The starting design was a 78-residue helical minibinder directed against a pentapeptide repeat-containing protein from Bacillales.

Target sequence: MSIDNELFSDIVRYEHVTISGTTIKNSNVGSPIFWNCNLNQLVFDTCDLNNARFFADTMIDHCTFIRSDLRSVGTAKGEAVFTNCEFSSCDMRGMTLENATFIDCTFVKCRFNDRILQAANIVNCSFTGKLIDITFEGNGKPKLIANFENCILEGVRFVNCT

Starting design: MSEELRRRVRELVRELVKKLSKLTLEEVLKSDEAELLIAKVEIKNFRLNGNPTADFTEKIKRAVEEMIREEYAAYKAQ

This is the structural model for those sequences.
Amino acid sequence: MSIDNELFSDIVRYEHVTISGTTIKNSNVGSPIFWNCNLNQLVFDTCDLNNARFFADTMIDHCTFIRSDLRSVGTAKGEAVFTNCEFSSCDMRGMTLENATFIDCTFVKCRFNDRILQAANIVNCSFTGKLIDITFEGNGKPKLIANFENCILEGVRFVNCT
Amino acid sequence: MSEELRRRVRELVRELVKKLSKLTLEEVLKSDEAELLIAKVEIKNFRLNGNPTADFTEKIKRAVEEMIREEYAAYKAQ
């Protein structure tokens, strides 16, 4: 199947690669698809990662996202695992985090909506917004809530969650 | 999704269904090939129409899934 034909020629796909130890600043990274990749010790500072995909059990380890746009990022295929990551002042609205796992991650002053609550596993993570309330909004219907284990939740509100 | 994008995507869906014709519809919908196609359509729609909300992204996914159902049924009826 020619899924990478002319229609999609502007969409970059990384398969089975390791990317490590670099800082990316003030960049439009685009909407890459990472398929079974290992991303470690990367820093995204003021970057646009809108609509990026972390698929097929891609590992994201010791990465830092600062003031970056992570809107509509998706992890729906496979189980992406974020370990020891820091998200600071990031826009994370509209992410689809089904089956994603976050372990030992820190989220500071990030923007969320109820999408982060869809079947994610969140273990040993810290959510803080010392000057900004973090709100997880539900739509008032029964739905899967993220599994929170051993987490620190400061200034966090749950609105219309069931 | 524009009519032109929809038309081109349907052509790719036909190729997908033909390639995976030995699988059940459920298996096709859950396949790596279908998920990658859906992701690329979502990204392309974003680049053509701006930054959609998660609700728009889900609508694109449902539209491509419906195309897969339609073309699968048509292929099996031959």

Binder helix 3 formed most of the interface, lying across target F8, I11, I33, W35 and F55 and making salt bridges to target D4, D10, R53 and K77. Helix 1 rested against the target's N-terminal segment, while helix 4 reached target G94 and R115.

All structures and binding outcomes here were computed, and none was measured experimentally. Each design was made from and compared with the template, the best design up to that point. Mutations always refer to the binder.

## Design 1: R8K and L37V

R8K changed a helix 1 residue that touched target L7, and L37V shortened a helix 3 residue lying against target I3 and F8. The pair was predicted to be harmful and was dropped. No reliable pose emerged, leaving the cause unresolved.

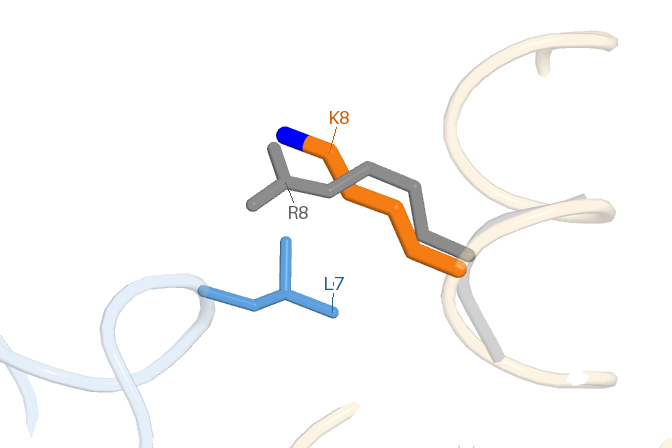
R8K overlaid on the template's pose near target L7, with the old side chain gray, the new one orange and target residues blue. Throughout, dashed lines are the polar contacts of just the one model drawn; the description keeps to bonds found in a majority of the models.

## Design 2: R8Y

R8Y alone put an aromatic ring in place of the arginine touching target L7. The modelled interaction got weaker, so arginine stayed. This binder could not be placed with confidence either, so its contacts offered no explanation.

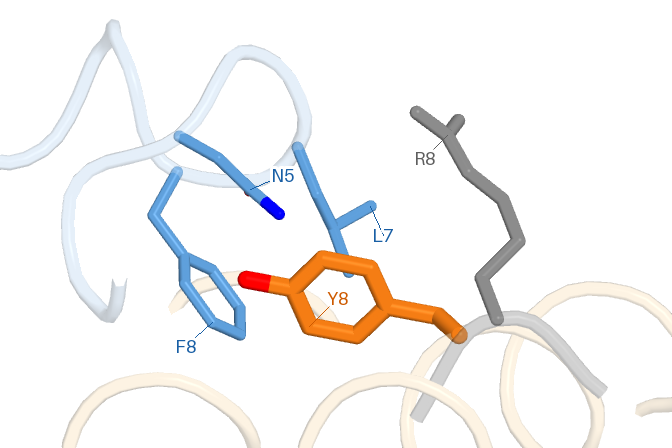
R8Y overlaid on the template's pose near target N5, L7 and F8.

## Design 3: F46N

In helix 3, F46N replaced a phenylalanine resting against target N50 and N51. The predicted gain was large, and this design became the template. The asparagine hydrogen-bonded to target N51, and binder I43 gained contact with target R53. A short amide probably suited this polar patch better than a bulky hydrophobic ring.

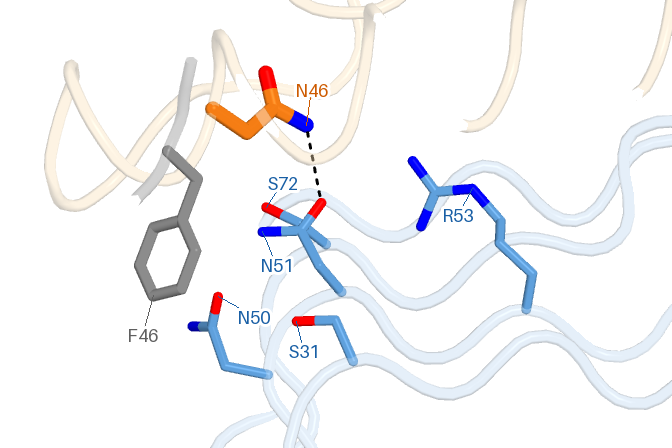
F46N among target S31, N50, N51, R53 and S72.

## Design 4: N51Q and E58Q

N51Q lengthened a loop residue touching target R71, while E58Q neutralized a helix 4 glutamate near the like-charged target E98. Predicted binding was essentially unchanged, and the template was retained. Binder Q51 still met R71, and binder Q58 grazed target T96 and E98. Relieving the apparent repulsion brought no net benefit in this pairing.

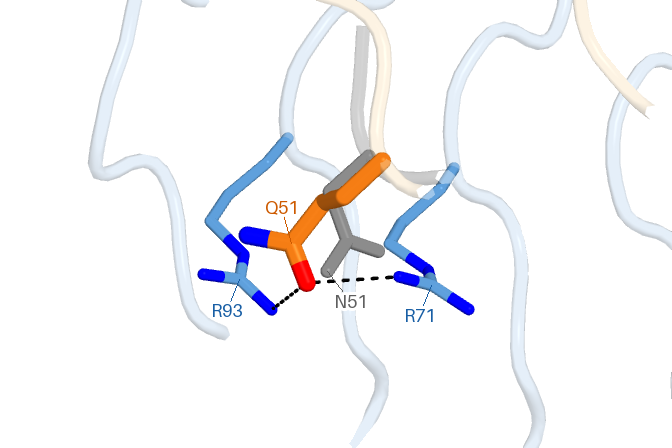
N51Q beside target R71 and R93.

## Design 5: E42D and D55S

E42D in helix 3 and D55S in helix 4 altered residues salt-bridged to target R53 and R115, respectively. Together they were computed to be unfavorable and were not kept. Binder D42 preserved its bridge, whereas S55 scarcely reached target R115. The lost charge pair may have mattered, although the shortening at position 42 could also have contributed.

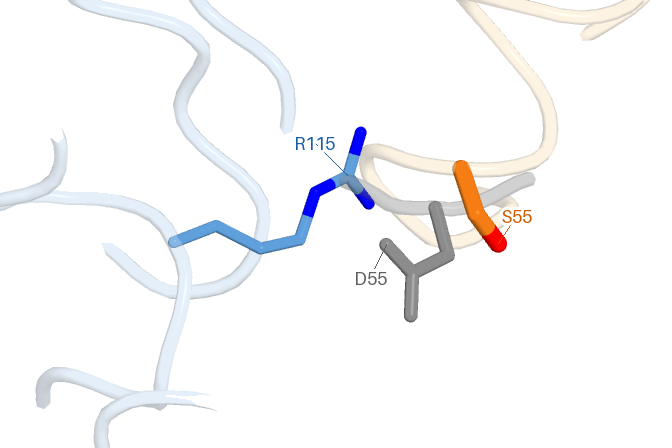
D55S beside target R115.

## Design 6: L12A and E58Y

L12A trimmed a helix 1 leucine touching target I3, D4 and F8, and E58Y replaced the glutamate near target E98. The modelled interaction got stronger, and both mutations were carried forward. Binder Y58 lay against target T96, A12 made only marginal contact, and binder E15 now met target S2 and hydrogen-bonded to the backbone of target I3. The smaller residue may have let helix 1 settle differently, but the two mutations' effects were not separated.

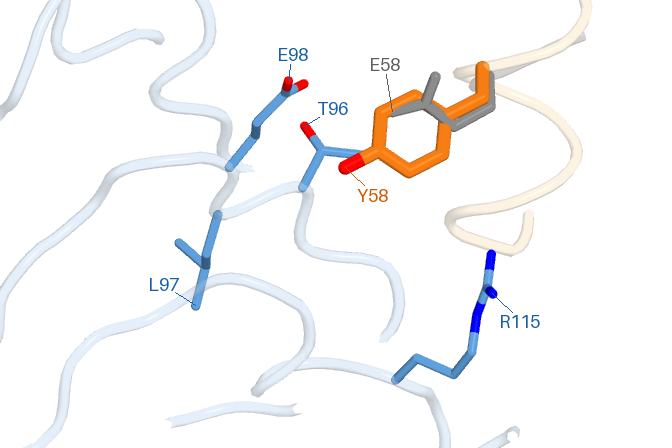
E58Y near target T96, L97, E98 and R115.

## Design 7: E15D and K40A

E15D shortened the helix 1 residue touching target S2 and I3. K40A removed a helix 3 lysine that bridged to target D4 and touched F8 and I11. The pair was predicted to be harmless but offered no advantage, so the template stood. Binder D15 lost steady contact and A40 kept only target F8. New contacts from binder L16, K19 and E33 to the target's N-terminus may have compensated.

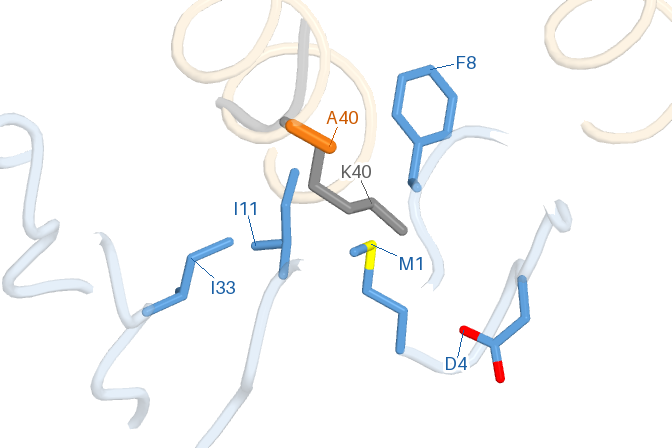
K40A among target M1, D4, F8, I11 and I33.

## Design 8: E35Q

E35Q neutralized a helix 3 glutamate that touched target F55 and K77 and hydrogen-bonded to the K77 backbone. A predicted loss followed, and glutamate was retained. The glutamine still touched K77 but lacked the hydrogen bond and the F55 contact, suggesting that a carboxylate fitted better beside this lysine.

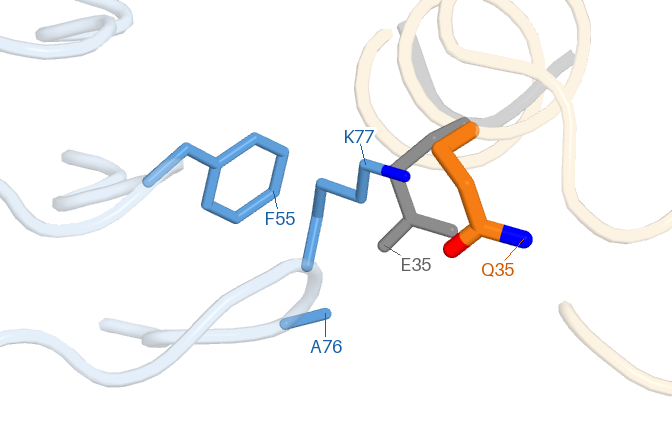
E35Q near target F55, A76 and K77.

## Design 9: E35R

E35R reversed the charge of the same glutamate beside target F55 and K77. This mutation was expected to hurt binding and was set aside. Arginine only brushed its surroundings, while binder K30 and D32 lost their bonds to target K77 and binder L36 lost contact with target W35. A long, positive side chain probably disturbed the network around the lysine.

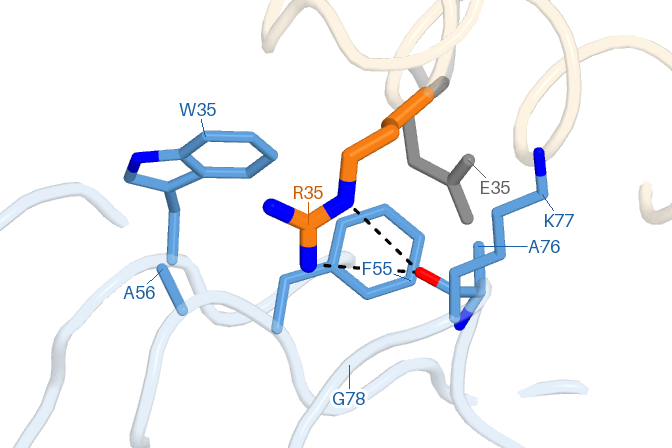
E35R near target W35, F55, A76 and K77.

## Design 10: N51L and P52R

In the loop after helix 3, N51L replaced an asparagine touching target R71, and P52R a proline grazing target S72 and G94. The combination was computed to be unfavorable, leaving the template in place. Binder R52 formed salt bridges to target D48 and D69 but sat near the positive R71, with which binder L51 had lost contact. Repulsion, or the loss of a polar residue and a rigid proline, may have outweighed the new bridges.

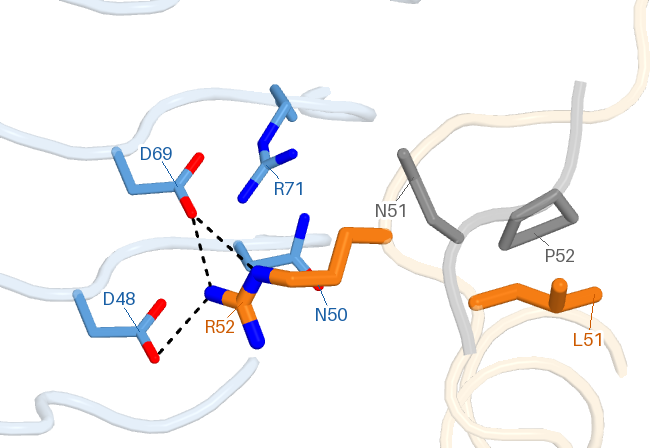
P52R and N51L near target D48, N50, D69 and R71, with the old binder overlaid on the new pose.

## Design 11: T53S and I60T

T53S changed a loop residue in faint contact with target G94 and D114, and I60T a helix 4 residue with no stable target contact. The pair was predicted to be helpful and entered the template. Neither new side chain engaged the target appreciably, so direct contacts did not explain the result. Elsewhere, binder E35 met target W35, binder K44 met target I11, and binder N51 hydrogen-bonded to target N51, while binder E15 lost its contacts.

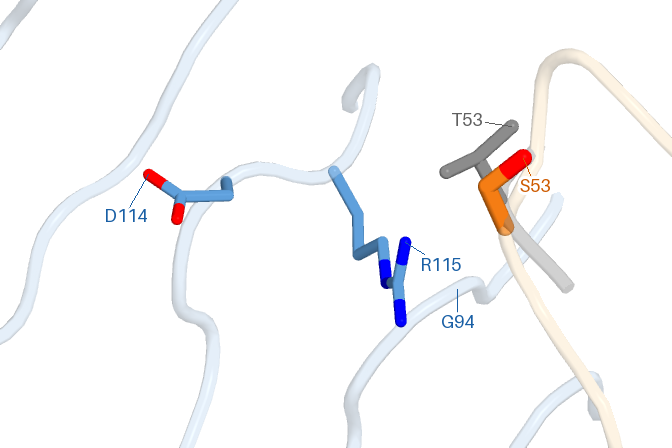
T53S near target G94, D114 and R115.

## Design 12: K40L and Y58E

K40L replaced the lysine bridging to target D4 and touching F8 and I11, while Y58E removed the tyrosine against target T96. The modelled interaction stayed about as strong, and neither mutation was adopted. Binder L40 nestled among target I3, F8, I11 and I33, and binder E58 had no stable partner. Hydrophobic contact may have substituted for the salt bridge.

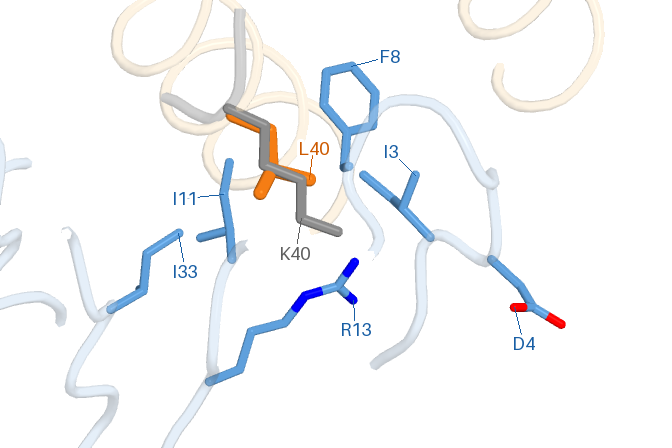
K40L among target I3, D4, F8, I11 and I33.

## Design 13: S31Q and D32Y

S31Q enlarged a loop serine that grazed target K77, and D32Y a helix 3 aspartate lying against target W35. The result was a large predicted loss, and both were discarded. No dependable pose was obtained, so crowding at the start of helix 3 remained only a possible cause.

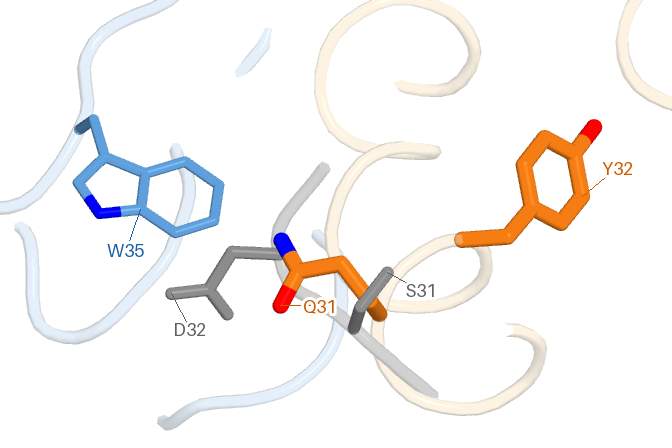
S31Q and D32Y overlaid on the template's pose near target W35.

## Design 14: Y58E

Y58E alone restored glutamate in place of the helix 4 tyrosine touching target T96. It was computed to be neutral, and the template kept its tyrosine. The glutamate made no lasting contact, while binder E15 regained target I3. The ring thus seemed dispensable here, hinting that L12A had mattered more in design 6, although the background differed.

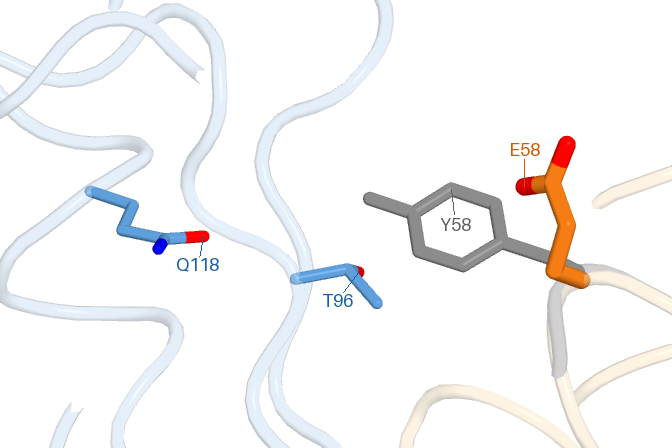
Y58E near target T96 and Q118.

## Design 15: N46Q

N46Q added one methylene to the helix 3 asparagine hydrogen-bonded to target N51. The modelled interaction got much weaker, so asparagine stayed. Glutamine still touched target N51 but bonded to target S72 instead, and binder N51 lost its contacts with target N51 and R71. The site apparently required an amide of a particular reach.

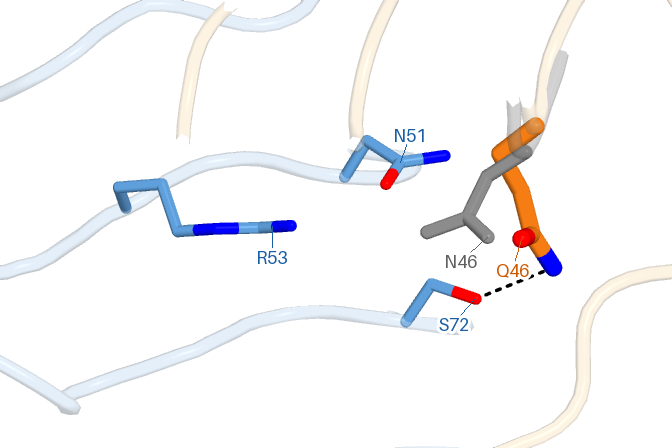
N46Q near target N51, R53 and S72.

## Design 16: I43E and P52Q

I43E placed a charge in helix 3 where isoleucine had touched target I11, S31, I33, N51 and R53, and P52Q replaced a loop proline lacking steady contact. The pair was predicted to be very harmful and was rejected. The pose shifted: binder E43 retained only target I11 and S31, binder Q52 met target N50, and binder E35 and L36 lost target W35. Putting a carboxylate on a partly hydrophobic surface was a plausible cause, though its effect was not isolated.

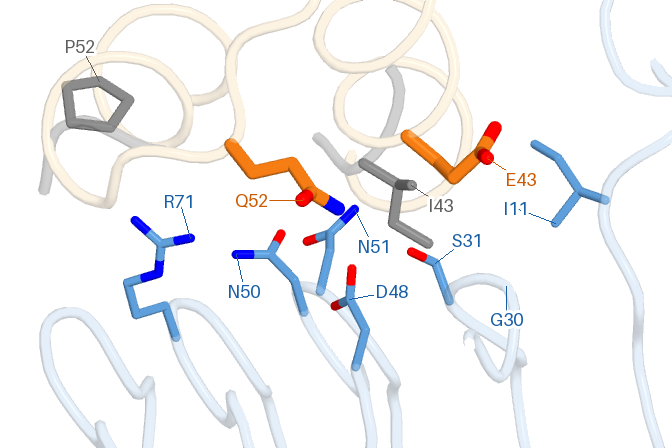
I43E and P52Q near target I11, S31, N50, N51 and R71.

## What the predictions favored

The best design overall was design 11, which carried L12A, F46N, T53S, E58Y and I60T. It had a confidently modelled interface and a large predicted gain over the start.

Final design: MSEELRRRVREAVRELVKKLSKLTLEEVLKSDEAELLIAKVEIKNNRLNGNPSADFTYKTKRAVEEMIREEYAAYKAQ

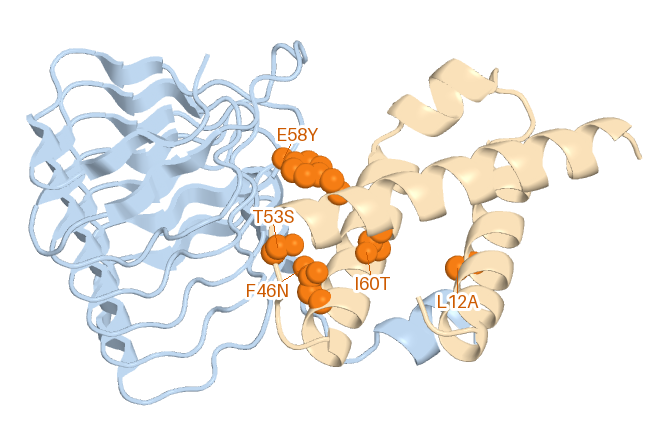
The final complex, with the target pale blue, the binder pale orange and side chains differing from the start as orange spheres.

The predictions favored an interface carried by binder helix 3. Its hydrophobic L36, L37, A39 and I43 covered target F8, I11, I33, W35 and F55, while binder E42 paired with target R53, and binder K44 and R47 with target D10. Single mutations gave the clearest preferences: asparagine over phenylalanine or glutamine at binder position 46, glutamate over glutamine or arginine at 35, and arginine over tyrosine at 8. Positions 15, 40 and 58 appeared tolerant.

Paired mutations, whose individual effects remained uncertain, favored a small residue at binder position 12 and serine at 53 with threonine at 60. They argued against bulk at 31 and 32, charge at 43, replacing the proline at 52, and shortening the acid at 42 while removing the one at 55.